The nanobody covered a largely hydrophobic patch of helices and adjoining loops on a DNA-binding response regulator from Actinomycetota. All structures and binding outcomes described here were predicted computationally, not measured.

Target sequence: MDDPSSAPSRQAPREATAPSRETPREVTVVLADDHLVVRAGMRLLLAQDPAFRIVAESATVPDTLEAVRRTRPRVLVLDLTMAGTSSLPVIPALLAASPDTRILVLTMQEDPAFAREALRTGAAGYLLKEAAAEELRAAAHQVADGATYVQPVLGARLAVETPGSADQESLTTREAEVLSLLALGHTNQEIARQLYVSVRTVESHRARIRDKLGKDSRAELIAAARERGLVA

Starting nanobody: EVQLLESGGGEVQPGGSLRLSCAASGFTFSSSWMHWYRQAPGKQREWVSTILTDGSAYYAESVKGRFTISRDNAKNTLYLQMSSLRAEDTAVYYCARSEPGPSFFLVWGQGTLVTVKP

The predicted pose of the binder on its target:
């Protein structure tokens, strides 16, 4: 005779404990990147989690806008540059085409100014392509659930930099750090290691410093750093 | 030198219409994405509309159905036809252009004031 003391499958009572915070619902995704290999890699990474369904892929901003309007995905994975033009300025148009879509930027661009601008214009997250193998699925889930995602290193840098000052001619905190290290004689490679960015990112900061200050020579940059109290 | 010069602002009654123009020079207008933004007194600048190179147009929900963005590539001119204007449309309207390459900086005009009087 069957043992009545053992009842099959009943969920444990959860009156005082937190109930499941996750719903088992599909996360629809559009992948927007003009590199075939990157999109193929993202497809493989997302396929490891059956919650994701890729509903469209696009390689240009116009195709992305149409795909988002048509499919209204939960998440748009968006590259910053497609077909030679930045996608950042069209984030408002993407959100207007599908207001419930969460935009996760996926990019090679490490400069926190790009992350700050993306978040300011309405992106829900910012992820570096080099971290995608480890972070893409978690980031996509977080933005789909309404949270903001930024990699911890970028998040720390955003927290210490002054957001959106009224005077955009001043150096950002990161630009001031680069200027101080240049004035102390560090190479681009040394600066990149110390600030945990690529050499290309350091070169971008140097170009912006030059544009803002109107100065190009090493002696001028040293003088500017001293005038600003960044070095002795 | 890139220049964007807005015109066509002014005072208008509620329910009225205005057509804003933005004359562009110093870049290849036909290859650029163009935008309208606005800033009401005491508010942050907000996106109004975008037009792509193929003429595809996108609108903020607050203006959809009332505003029409258009471009004339032969005249290097961007337009915003505004109709059914409301008090909340009172703002300085800015023409903006997306710069070539990976930069996210918009190039801005000086703005034109639209006032919708009660």

In the starting complex, Trp33 of CDR1 lay against target Val61, Thr85 and Val90, and framework Trp47 against Pro92, Ala93 and Ala96. In CDR2, Leu52 met target Pro62, while Tyr58 met Leu65 and Ala93. In CDR3, Gly101 formed backbone hydrogen bonds with target Gly84 and Ser86, Phe104 sat among Leu88, Ala113, Phe114 and Glu117, and Leu106 rested on Pro89.

The first candidate, T50Y in CDR2, had much weaker predicted binding than the start. Thr50 had only grazed target Val90, and with tyrosine the nanobody could no longer be placed reliably. There was probably too little room for an aromatic ring, and the starting design remained the current lead.

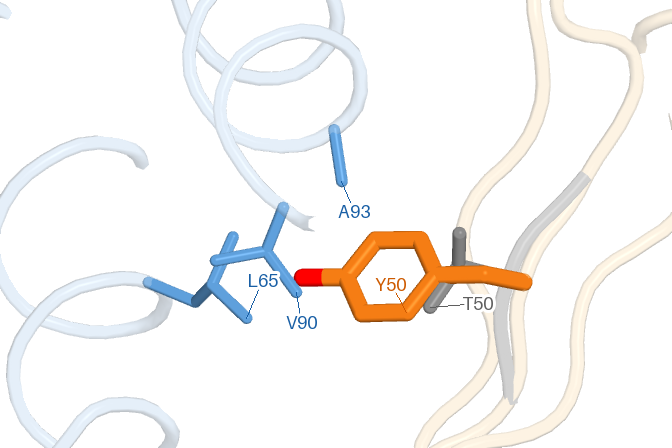
T50Y is overlaid on the earlier pose, with the old side chain gray, the new one orange, and target Leu65, Val90 and Ala93 blue. Dashes in these pictures mark polar contacts in a single prediction; the discussion ignores those that don't recur across predictions.

With E99P/F105L in CDR3, predicted binding became much stronger, and this candidate became the current lead. The pose shifted, but neither position touched the target consistently before or after, so contacts did not explain the gain. Proline may have restrained the loop in a useful shape, although the two mutations were not separated.

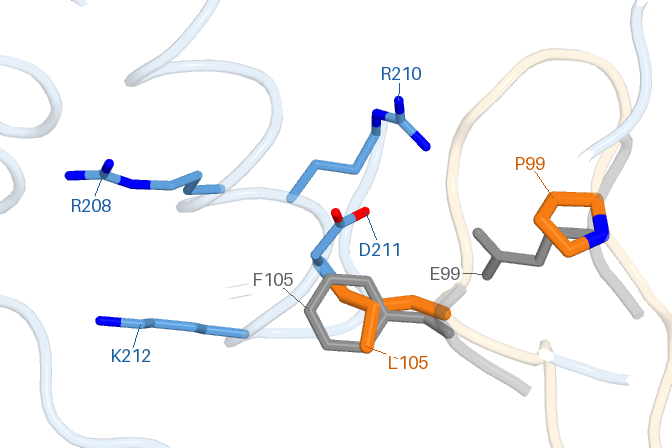
E99P/F105L is shown with target Arg208, Arg210, Asp211 and Lys212.

Adding W33Y in CDR1 strengthened predicted binding, and the mutation was carried forward. In the preceding lead, tryptophan had contacted target Val61, Pro62, Thr85 and Val90; tyrosine kept only Val61 and Thr85. As the nanobody resettled, however, its His35 came against target Pro89 and its Ser103 gained a backbone hydrogen bond to Ser86. The smaller ring plausibly allowed a better fit elsewhere.

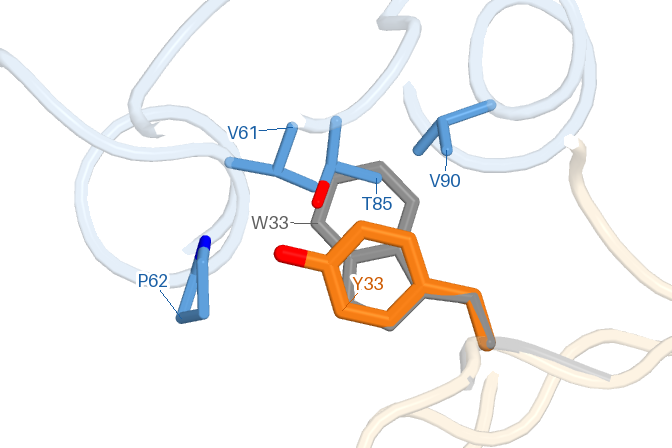
W33Y is shown in the new pose with target Val61, Pro62, Thr85 and Val90.

D54N in CDR2 made predicted binding much weaker than that of the current lead. Aspartate had brushed target Pro62, whereas asparagine made no lasting contact. In the altered pose, binder Ser103 lost its bond to target Ser86, and Phe104 lost target Leu88 and Ala113. Removing a charge at almost constant size thus appeared to disturb the seating of CDR3 indirectly.

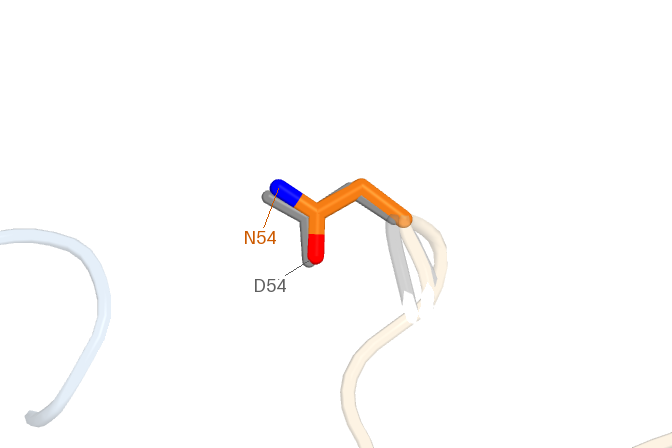
D54N is shown in the new pose, with no target residue near enough to draw.

The candidate L52M/P100L, spanning CDR2 and CDR3, was predicted to bind much more weakly and was set aside. Methionine retained the contacts of Leu52 with target Pro62 and Leu65, and position 100 still skimmed target Gly84. The shifted pose even added a contact between binder Tyr33 and target Pro62, leaving the loss unexplained. Greater flexibility at either mutated position was one possible cost.

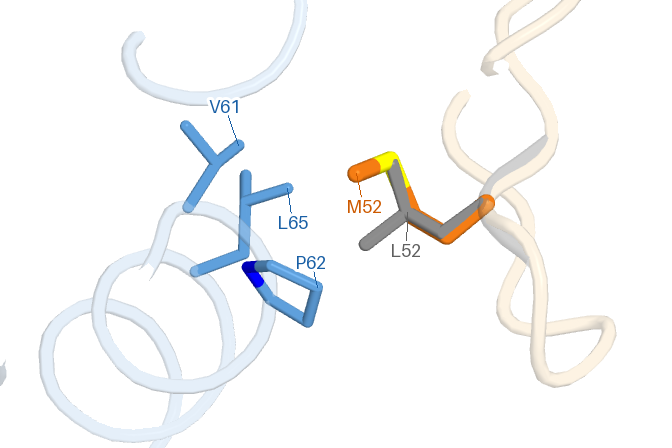
L52M is shown in the new pose with target Val61, Pro62 and Leu65.

For Y59M/P102Y, also in CDR2 and CDR3, predicted binding was far weaker than for the current lead. Position 59 stayed in marginal contact with target Ala96. Pro102 had lightly touched target Thr81, Ser86 and Phe114, while tyrosine pressed against Thr81. As the pose moved, binder Leu52 reached target Val61 and Pro99 formed a backbone hydrogen bond with Ser86. These added contacts did not account for the decline, which may have reflected a loop less constrained without Pro102.

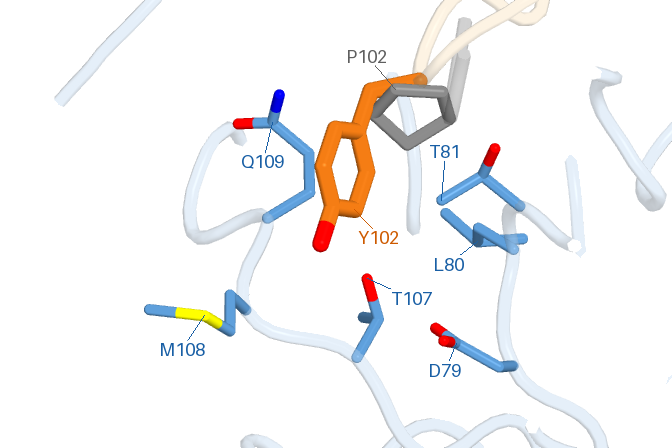
P102Y is shown in the new pose with target Asp79 to Thr81 and Thr107 to Gln109.

T53D/L105R gave stronger predicted binding, and both mutations entered the current lead. Position 53 in CDR2 had no persistent target contact as either residue. In CDR3, Leu105 had also lacked one, whereas arginine just reached target Gln168 and Glu169 in the adjusted pose. Attraction to the glutamate was conceivable, but the contact was faint and the gain could not be assigned to either mutation.

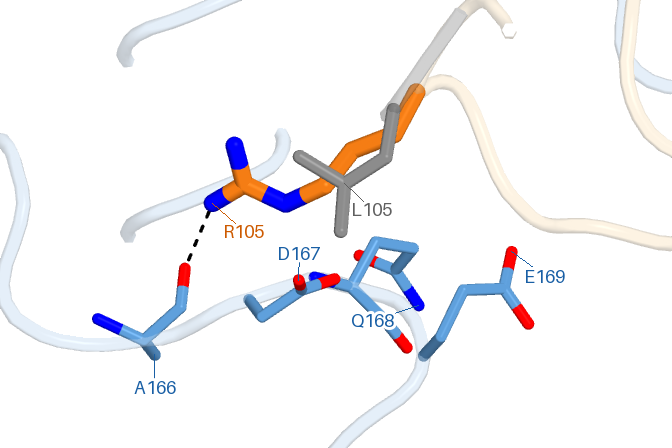
L105R is shown in the new pose with target Ala166, Asp167, Gln168 and Glu169.

Y58Q/G101H left predicted binding about the same and was not retained. In CDR2, glutamine gave up the tyrosine's contact with target Leu65, kept Ala93 and added Ala96 and Ala97. In CDR3, histidine lay against target Thr81 and Gly84, and the backbone hydrogen bond moved from Ser86 to Gly84. The accompanying shift brought binder Thr50 onto target Ala93, and Leu52 onto Val61 and Val90. Gains and losses seemed to balance.

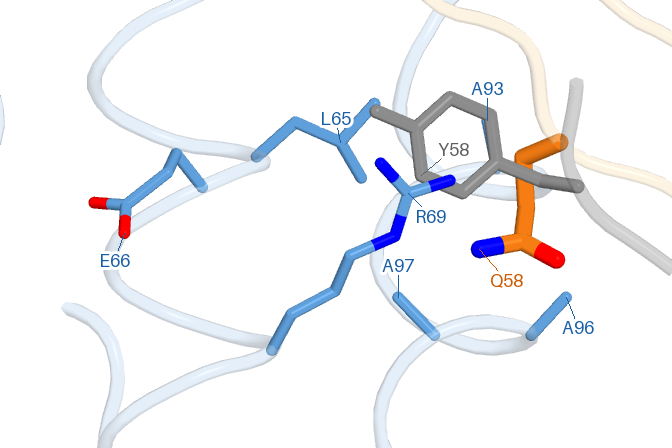
Y58Q is shown with target Leu65, Glu66, Arg69, Ala93, Ala96 and Ala97.

After S103P in CDR3, predicted binding was much weaker than in the current lead. A glancing contact with target Ser86 gave way to one with Phe114, and the neighbouring residues rearranged. Binder Gly101 lost its hydrogen bond to Ser86, while Phe104 left target Ala113 and Glu117 for Leu80 and Ser86. Proline restricts the backbone and lacks an amide hydrogen, either of which could have distorted this loop.

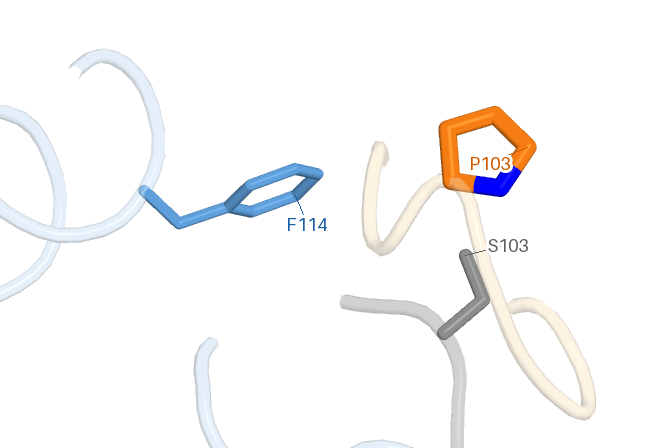
S103P is shown in the new pose with target Phe114.

Combining two earlier mutations as D54N/S103P greatly weakened predicted binding relative to the current lead. Position 54 still grazed target Pro62, while position 103 lost its light contact with Ser86. The pose changed, the Gly101 hydrogen bond was again absent, and binder Phe104 parted from target Leu88 and Ala113. Neither mutation appeared to compensate for the other.

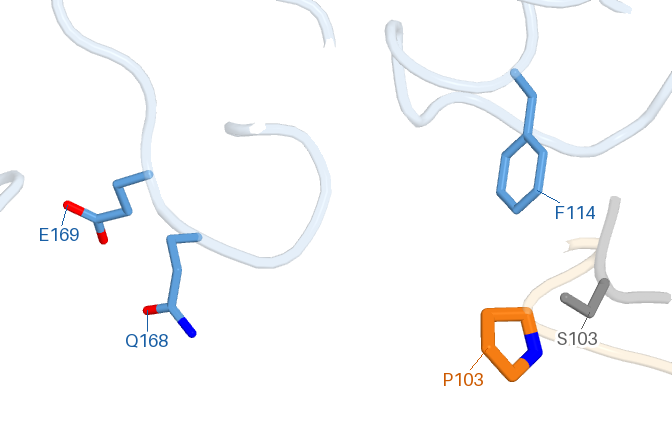
S103P is shown with target Phe114, Gln168 and Glu169.

Y33K/R105Y, in CDR1 and CDR3, produced far weaker predicted binding and was discarded. Tyr33 had rested on target Val61 and Thr85, with Arg105 at the edge of Gln168 and Glu169, but the candidate yielded no dependable arrangement of the complex. Placing a charge where a ring had covered a valine was a likely penalty, although the mutation at 105 may have contributed.

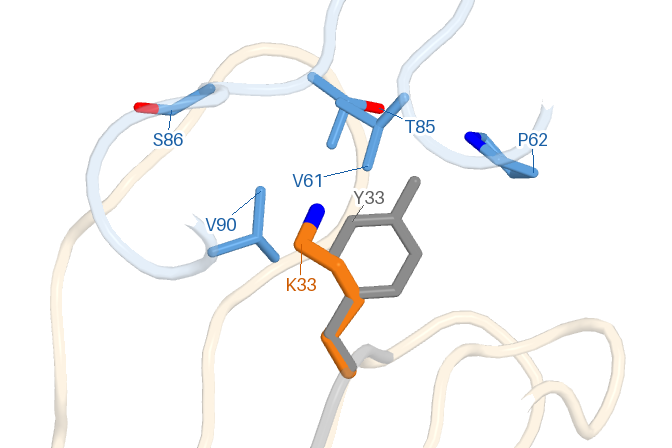
Y33K is overlaid on the earlier pose with target Val61, Pro62, Thr85, Ser86 and Val90.

The CDR1 mutation H35V sharply weakened predicted binding, leaving the current lead in place. Histidine had lain against target Pro89, and with valine the nanobody's position became uncertain. A short, branched side chain probably could not replace the flat ring against that proline, or support the nearby binder loops in the same way.

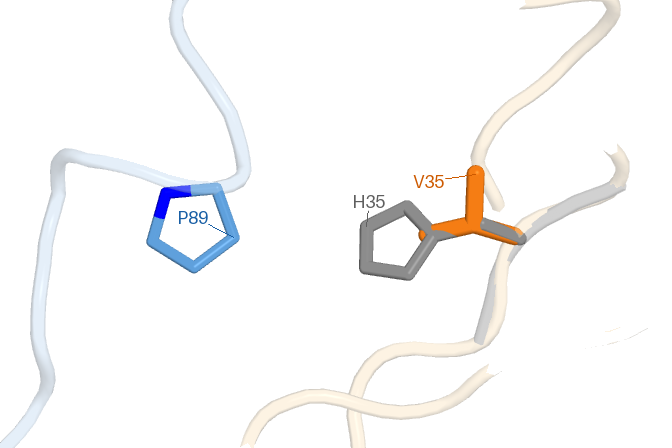
H35V is overlaid on the earlier pose with target Pro89.

R105E in CDR3 made no appreciable difference to predicted binding, and the current lead kept arginine. The pose shifted and the faint contacts with target Gln168 and Glu169 disappeared. Tolerance of a reversed charge argued against an important salt bridge here. The earlier gain from T53D/L105R may instead have come from Asp53, or from replacing leucine with a polar residue.

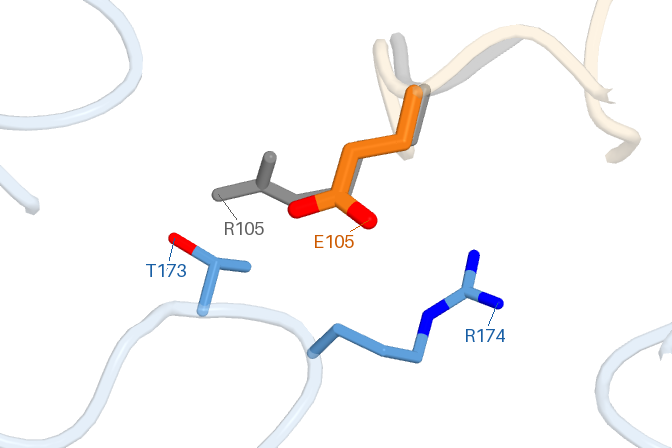
R105E is shown in the new pose with target Thr173 and Arg174.

With Y59R in CDR2, predicted binding was essentially unchanged, and the mutation was not adopted. Arginine, like tyrosine, only brushed target Ala96. This tolerance suggested that P102Y had been the costlier part of Y59M/P102Y, although methionine was never tested alone.

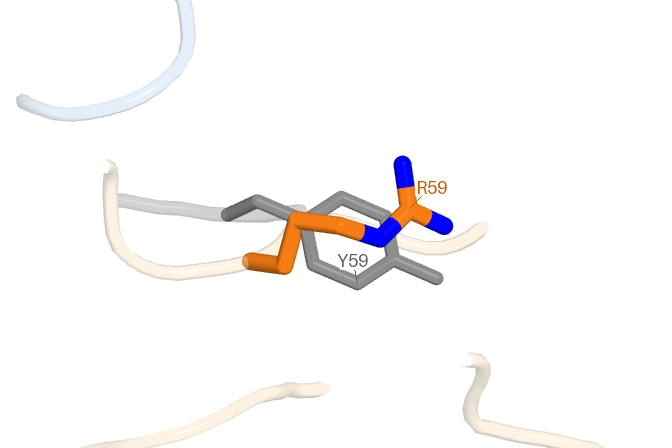
Y59R is shown with no target residue near enough to draw.

The best design overall was the candidate that added T53D/L105R. It differed from the start by W33Y/T53D/E99P/F105R, and had much stronger predicted binding and a confidently modelled interface.

Final nanobody: EVQLLESGGGEVQPGGSLRLSCAASGFTFSSSYMHWYRQAPGKQREWVSTILDDGSAYYAESVKGRFTISRDNAKNTLYLQMSSLRAEDTAVYYCARSPPGPSFRLVWGQGTLVTVKP

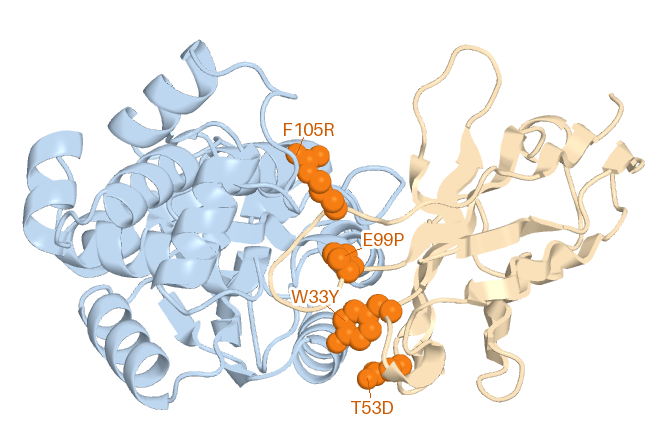
The whole final complex is shown with the target pale blue, the binder pale orange and the side chains that differ from the start as orange spheres.

Taken together, the predictions favored a binder that covered the target's hydrophobic patch with rings and leucines of fitting size. In CDR1, tyrosine was preferred to tryptophan at 33, against target Val61 and Thr85, and histidine to valine at 35, against Pro89. Binder Leu106 shared that proline, Trp47 covered target Pro92, Ala93 and Ala96, and Leu52 and Tyr58 together spanned Pro62, Leu65 and Ala93. CDR3 supplied a backbone hydrogen bond from Gly101 to target Ser86 and seated the Phe104 ring among Leu88, Ala113, Phe114 and Glu117. The roles of binder Trp47, Phe104 and Leu106 were inferred from contacts, since none was mutated.

The predictions also favored keeping a small residue at binder position 50, aspartate at 54 and serine at 103, where tyrosine, asparagine and proline, respectively, were costly despite little original contact. Paired mutations gave more tentative support for keeping Asp53 and the prolines at 99, 100 and 102, and for avoiding lysine at 33. There was more freedom at 59, which accepted arginine, at 105, which accepted either charge, and at 58 and 101, which accepted glutamine and histidine together.